The starting design is an antibody Fv modelled against an acyl-ACP thioesterase, possibly a single domain of it. Every structure and binding effect described here is computed, not measured.

Target: MMKWAEVRELYPNKFIKFEVLDYNTIDNKRHVNDIAIIKVINDGKEAMKEFSLCKEGQFVYSTKNEQIAIEVVKYIGIRRSS

Starting design: VH: EVQLVQSGAEVKKPGESLKISCKGSGYSFTSYRIGWVRQMPGKGLEWMGIINPANSDARYSPSFQGQVTISADKSISTAYLQWSSLKASDTAMYYCARYDFDDSAFDFWGQGTLVTVSS VL: DIQMTQSPSSLSASVGDRVTITCRASQSVGSKLNWYQQKPGKAPKLLIYAASNLQSGVPSRFSGSGSGTDFTLTISSLQPEDFATYYCQQDLFSPPTFGQGTKVEVK

Structure prediction before any mutation:
């Protein structure tokens, strides 16, 4: 179980499927603190497939994102830094 | 000193319910997650799930999802593992263990609770 | 799930022997690899965390090494109290998984 910043250091430029273990809610967004990694994904097509298979509390994000903030009304999503 | 004390051994019949306990002392109970580990007779260790006692957020191995319930009562520094309907295949030793997030390891373990389920 | 395979499954050794146990992960787990000792009728005890860090109170004859997929637990000079079963565990991927164990027996 890890902080998002540590995951970014281990897996730069990857997609990560994870469970959110801890977060702070600010202005209807959940700012993710602690996660458990389910899968490390290299390919955008596979990331989209894994996103479609997410259960409640599971997400797929690129490690290009410095921070993860998830809309409270959105439960499953892939987010990428431009 | 950190201690995890588990409830005593149980002898049950198939179909009965059971709730076993794990009481933590000597540390801030809500500052550490508690995991549950199964050891079937003569077999290795299996991670069942983990709970954050601060908010009662429980997470399960896919193998145990829907098979058991993990809960905690932080007011008495106690975590629980429960079955609604025991099976003979639930016969095993069950350990609770304190999870150190920074070290990513179970640093202190309970003494175990032997659960025997037989006709 | 990540499979953890220990080698050997059992070994016989004498007091004073150097004992080496290996653990292989089915994919890289970085350094998120722990070692536990379990004596008969007792709870497991943490020996090594993060592949190579000695847990407080564990004798210095125990050491861990490796990263990625291949890890080693070494006991430099086996003592009578070291006859036990040893388990590796990865904690990078959910669910965390244990190796099948290595039993160290008296020769």
């Amino acid at each position: 179980m890890m902080k998002w910043a540590e995951v970014r250091e281990l897996y730069p430029n990857k997609f990560i499927k994870f469970e959110v273990l801890d977060y702070n809610t600010i202005d209807n967004k959940r700012h993710v603190n602690d996660i458990a990694i389910i899968k490390v994904i290299n390919d955008g097509k596979e990331a989209m497939k894994e996103f479609s298979l997410c259960k409640e509390g599971q997400f797929v994000y690129s490690t290009k994102n410095e921070q993860i903030a998830i809309e409270v009304v959105k439960y499953i999503g892939i987010r990428r830094s431009s | 000193e950190v201690q995890l004390v588990q409830s005593g051994a149980e002898v049950k019949k198939p179909g009965e319910s059971l709730k076993i306990s794990c009481k933590g002392s000597g540390y801030s109970f809500t500052s550490y997650r508690i995991g549950w580990v199964r050891q079937m007779p003569g077999k290795g260790l299996e991670w069942m799930g983990i709970i954050n006692p601060a908010n009662s957020d429980a997470r399960y191995s896919p193998s145990f999802q829907g098979q058991v319930t993990i809960s905690a009562d932080k007011s008495i520094s106690t975590a629980y593992l429960q079955w609604s309907s025991l099976k003979a295949s639930d016969t095993a030793m069950y350990y609770c263990a304190r999870y150190d997030f920074d070290d990513s390891a179970f640093d202190f373990w309970g003494q175990g609770t032997l659960v025997t389920v037989s006709s | 799930d990540i499979q953890m395979t220990q080698s050997p499954s059992s070994l016989s050794a004498s007091v004073g022997d150097r004992v080496t146990i290996t653990c292989r992960a089915s994919q890289s787990v970085g350094s998120k690899l722990n070692w536990y000792q379990q004596k008969p009728g007792k709870a497991p005890k943490l020996l090594i965390y993060a592949a190579s860090n000695l847990q407080s109170g564990v004798p210095s004859r125990f050491s861990g090494s490796g990263s990625g997929t291949d890890f080693t637990l070494t006991i430099s000079s086996l003592q009578p109290e070291d006859f036990a079963t040893y388990y590796c565990q990865q904690d990078l991927f959910s669910p965390p998984t244990f190796g099948q164990g290595t039993k160290v027996e008296v020769k």

Numbering runs sequentially along each chain. Antibody residues are marked heavy or light, and all others are the target's. Heavy I50, Y99 and F101 gather around M1 in the target's opening loop, while light CDR-L3 lies along the strand containing I37. Salt bridges join heavy R33 to D34, heavy R59 to E19, and light K32 to E6.

Does light S94->I make the antibody a weaker binder? No, it is predicted to be a stronger one. This CDR-L3 serine offers only a backbone hydrogen bond to I37. Isoleucine keeps that bond and packs against A36 and I38, probably helping by covering the strand's nonpolar side chains. This variant becomes the current lead.

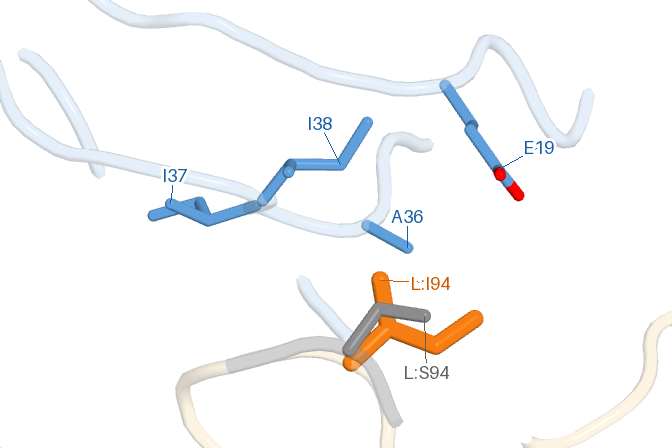
Light S94->I near the target's A36, I37 and I38, with the old side chain gray, the new one orange and target residues blue. Each close-up shows one of several predicted models, with close polar atoms joined by dashes; the text follows the consensus of the predictions, so the two can differ.

Does the heavy D57->M variant bind more tightly than the current lead? Yes, far more tightly in the model. The CDR-H2 aspartate only grazes L21, whereas methionine rests against L21 and Y23, and heavy N55 and Y99 gain hydrogen bonds. A flexible, nonpolar side chain seems to suit this patch much better than a charge. The mutation is kept.

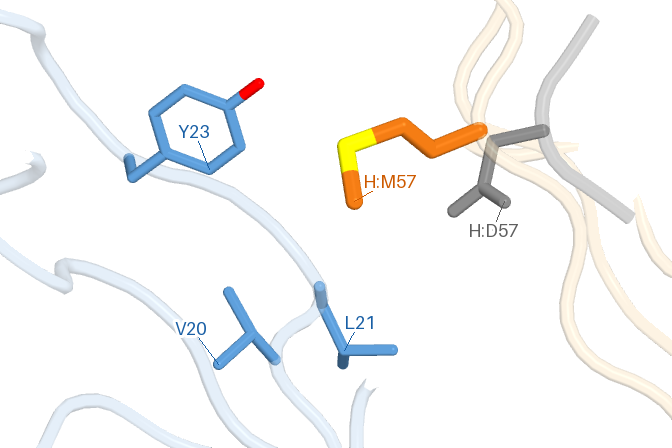
Heavy D57->M near the target's V20, L21 and Y23.

What is expected of heavy R33->Y / light L92->N? Binding likely improves. In CDR-H1, tyrosine replaces the salt bridge to D34 with a hydrogen bond and packs against L21 and D34. In CDR-L3, asparagine trades contact with M2 for a hydrogen bond to Y11. Heavy N52 and N55 also gain bonds to D22 and the L21 backbone, respectively. Both mutations carry forward, though neither can be credited alone.

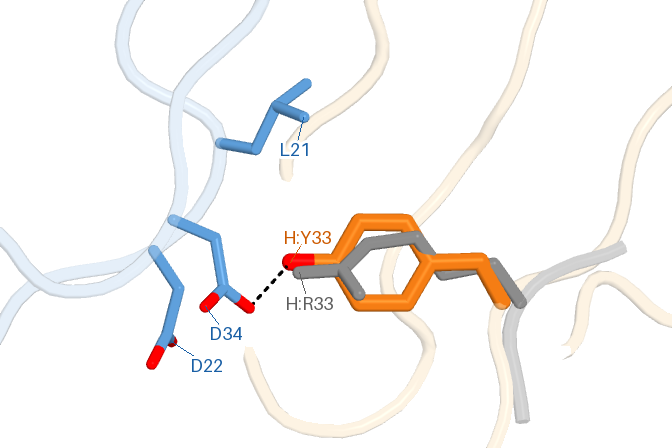
Heavy R33->Y near the target's L21, D22 and D34.

Does heavy Y99->W weaken binding? Yes, the predicted loss is large. This CDR-H3 tyrosine both packs against M1 and hydrogen-bonds to its backbone. Tryptophan keeps only the packing, which suggests that the hydroxyl matters. Tyrosine stays.

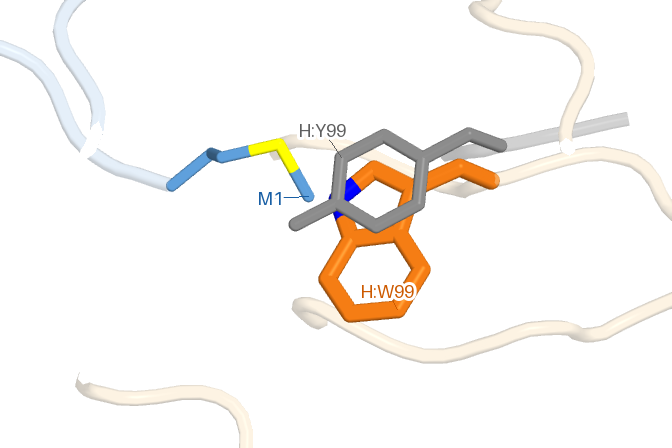
Heavy Y99->W beside the target's M1.

Does the heavy N55->F variant hold the target more tightly? No, it is computed to bind about as tightly. This CDR-H2 position gives up hydrogen bonds to D22 and the L21 backbone, and its new ring meets Y23. The exchange appears roughly even, and the current lead stands.

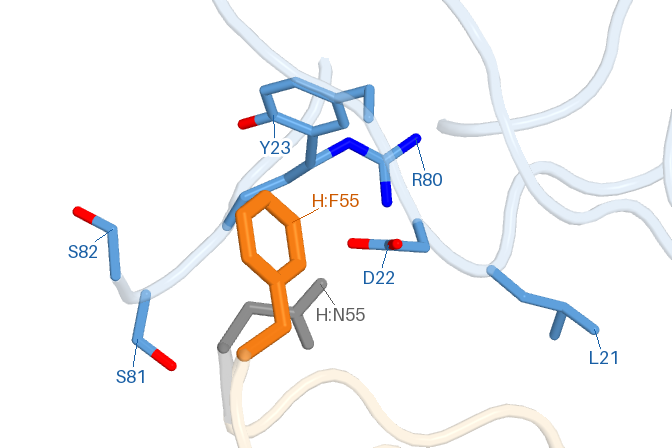
Heavy N55->F near the target's L21, D22 and Y23.

How should light N92->S / light F93->H affect binding? It is likely to be severely impaired. The shorter serine loses the hydrogen bond to Y11, and the more polar histidine keeps phenylalanine's contact with I37 but not with V40. Either loss could be responsible, and both mutations are dropped.

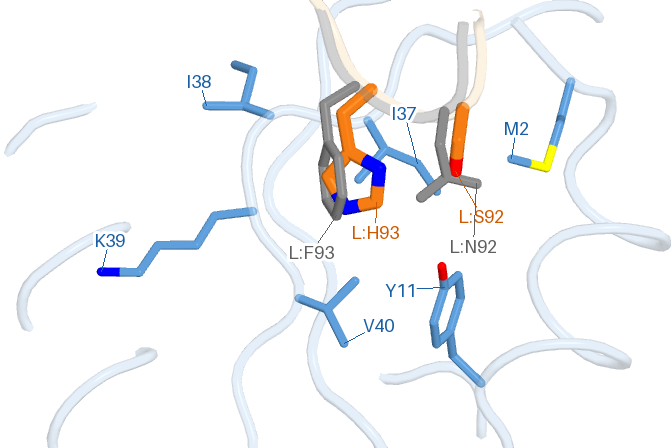
Light N92->S / light F93->H near the target's Y11, I37 and V40.

Does light I94->Y make for a weaker binder? No, predicted binding is about the same. Tyrosine preserves isoleucine's contacts and reaches E19, but heavy R59 stops packing against E19 and heavy N55 loses its bond to the L21 backbone. These changes may cancel, and isoleucine remains.

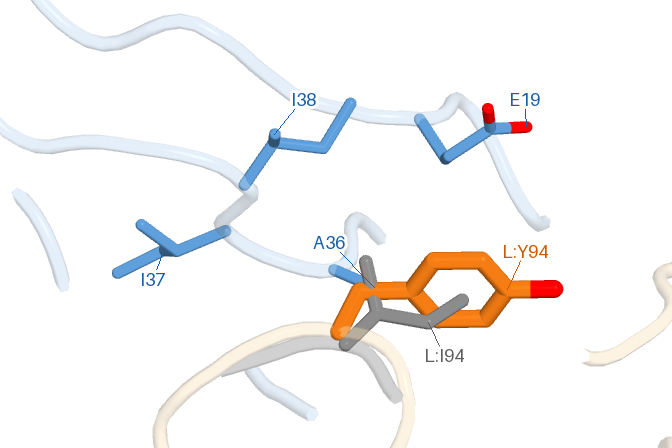
Light I94->Y near the target's E19, A36, I37 and I38.

Does the heavy N52->H variant bind more tightly than the current lead? No, the model rates them about equal. In CDR-H2, histidine leans against D22 where asparagine forms a hydrogen bond, so that bond seems replaceable. The mutation is not adopted.

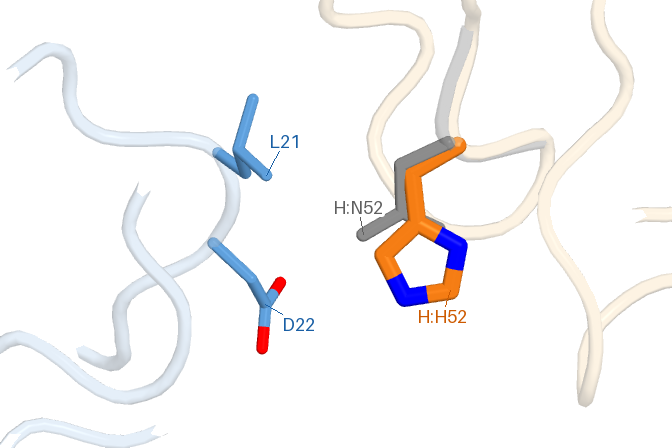
Heavy N52->H near the target's L21 and D22.

What is the expected outcome of heavy D102->N? Binding likely improves. Neither residue at this CDR-H3 position makes lasting contact with the target, though neighbouring heavy F101 now reaches L21. Removing a negative charge might resettle the loop or ease repulsion from the target's acidic residues, but the contacts do not establish a cause. This variant becomes the current lead.

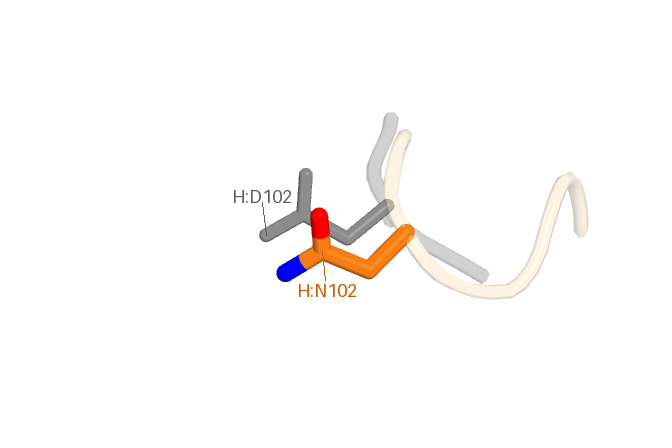
Heavy D102->N, with no target residue close enough to draw.

Does light N92->P weaken binding? Yes, the prediction is weaker. Proline touches M2 and gains a backbone hydrogen bond with I37, while light S28 and F93 pick up Y11. However, asparagine's bond to Y11 disappears, as do the contacts of heavy N52 and F101 with L21. The rigid ring may shift the overall fit, and asparagine is retained.

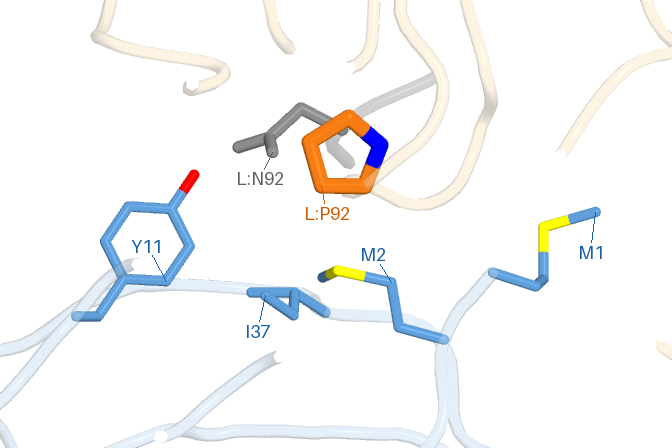
Light N92->P near the target's M2, Y11 and I37.

Does the light N53->K variant bind more tightly? No, it is expected to bind about as well. This CDR-L2 position has no consistent target contact before or after, so the new charge apparently finds no partner. Heavy F101 leaves L21 without evident cost, and the current lead is unchanged.

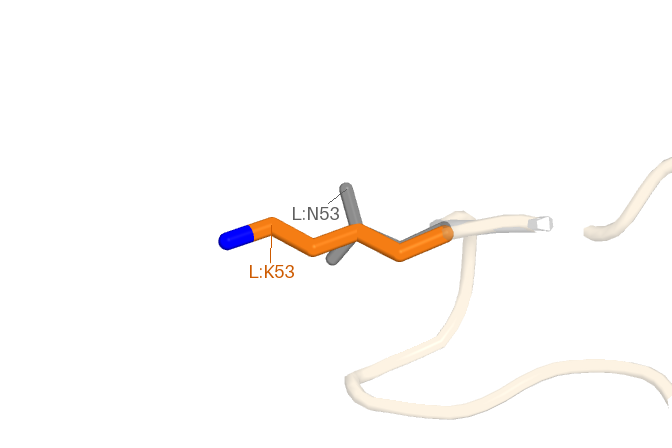
Light N53->K, with no target residue close enough to draw.

What does heavy M57->K do to expected binding? It likely impairs it. Methionine by now covers V20, L21 and Y23, while lysine touches only Y23, and heavy N52 loses its bond to the L21 backbone. Together with the earlier aspartate, this suggests that the patch disfavors either charge. Methionine stays.

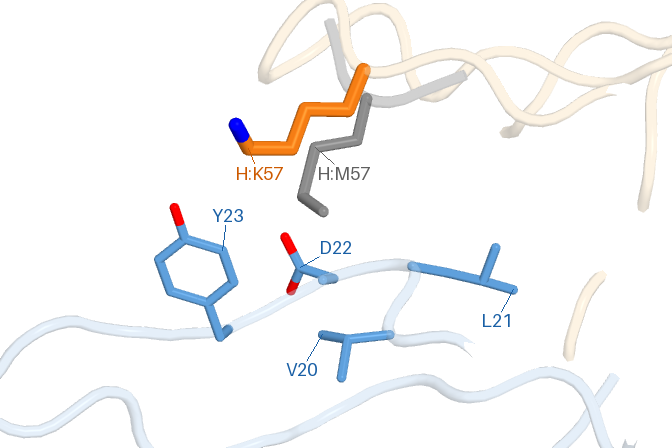
Heavy M57->K near the target's V20, L21 and Y23.

Does light I94->Y weaken binding now that heavy N102 is present? Yes, this time the modelled binding is weaker. Tyrosine again reaches E19 but no longer packs against I38, and heavy N52, N55 and F101 all lose contacts with L21. Across the two steps testing it, the larger ring offers no advantage, so isoleucine remains.

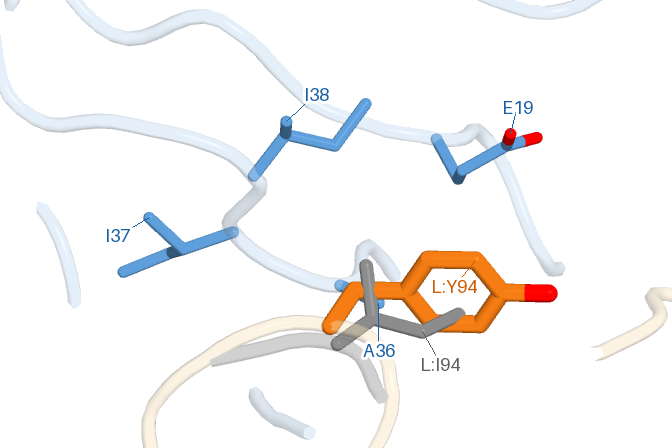
Light I94->Y in the heavy N102 background, near the target's E19, A36 and I38.

Does the light D91->T variant bind more tightly than the current lead? No, predicted binding is comparable. The CDR-L3 aspartate hydrogen-bonds to the M1 backbone, whereas threonine hardly meets M1, and heavy F101 loses K3 and L21. The contacts do not explain why this costs so little. Aspartate is kept.

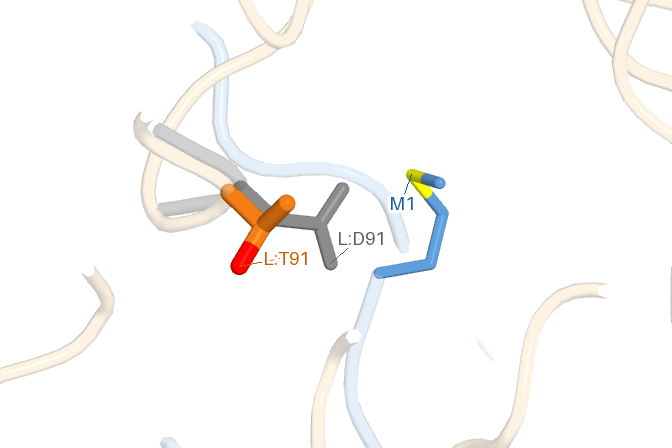
Light D91->T beside the target's M1.

What is expected of heavy Y99->R / light D91->N? Binding is likely to be greatly impaired. Both positions lose their hydrogen bonds to M1, though arginine still packs there, and heavy F101 slips off M1 and M2. The earlier tryptophan and threonine results make heavy position 99 the likelier cause, but this step cannot separate them. Neither mutation is kept.

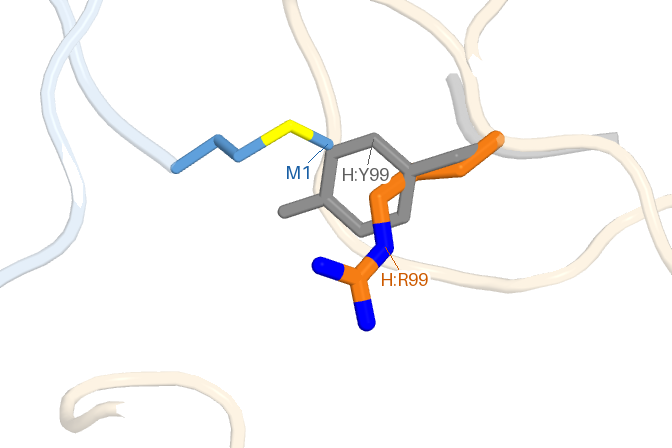
Heavy Y99->R beside the target's M1.

Does light F93->W make the antibody a weaker binder? Yes, a much weaker one by prediction. Tryptophan adds I38 and K39 to phenylalanine's contacts with I37 and V40, yet heavy N52 and F101 lose theirs with L21. The bulkier ring may displace the antibody, although the contacts do not account for so large a drop. Phenylalanine stays.

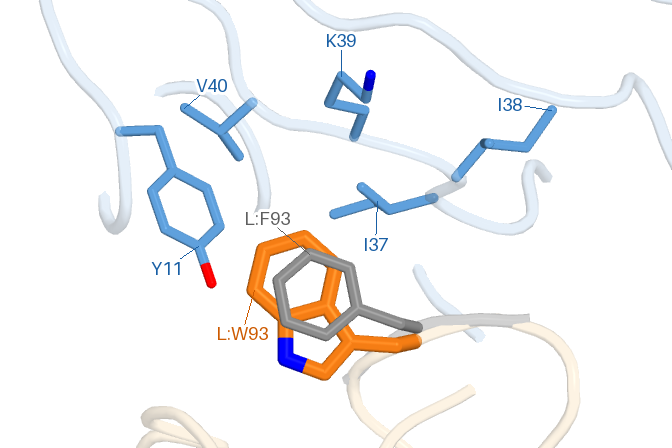
Light F93->W near the target's I37, I38, K39 and V40.

The best design overall carries heavy R33->Y / heavy D57->M / heavy D102->N / light L92->N / light S94->I. It is predicted to bind far better than the starting design, with a confidently modelled interface.

Final design: VH: EVQLVQSGAEVKKPGESLKISCKGSGYSFTSYYIGWVRQMPGKGLEWMGIINPANSMARYSPSFQGQVTISADKSISTAYLQWSSLKASDTAMYYCARYDFNDSAFDFWGQGTLVTVSS VL: DIQMTQSPSSLSASVGDRVTITCRASQSVGSKLNWYQQKPGKAPKLLIYAASNLQSGVPSRFSGSGSGTDFTLTISSLQPEDFATYYCQQDNFIPPTFGQGTKVEVK

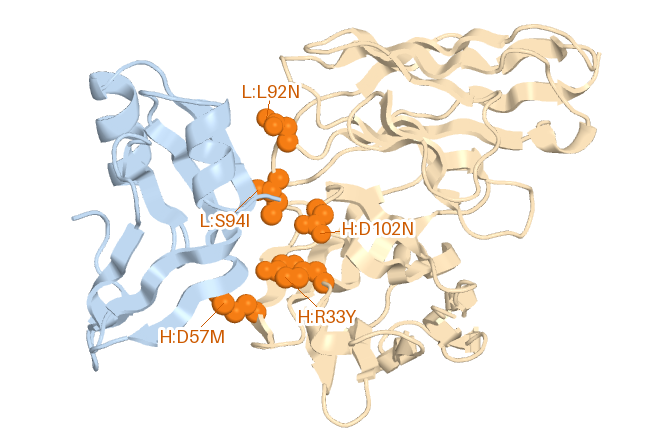
The final complex, with the target pale blue, the antibody pale orange and side chains that differ from the start as orange spheres.

For this target, the predictions favor nonpolar cover on two strands and a close fit around M1. On one strand, V20, L21 and Y23 suit methionine at heavy 57. On the other, A36 and I38 suit isoleucine at light 94, while I37 and V40 suit phenylalanine at light 93. At M1, the preference is for tyrosine at heavy 99, with its hydrogen bond to the target backbone, and heavy F101 packs nearby.

Heavy Y33 and light N92, favored as a pair, supply hydrogen bonds to D34 and Y11, and neutral asparagine is preferred to aspartate at heavy 102. The salt bridges from heavy R59 and light K32 persist but are untested. Heavy 52 and 55 and light 53 and 91 each tolerate the single substitution tried. The predictions discourage a charge at heavy 57, replacing heavy Y99, proline at light 92, and larger side chains at light 93 or 94, where touching more of the target does not bring tighter modelled binding.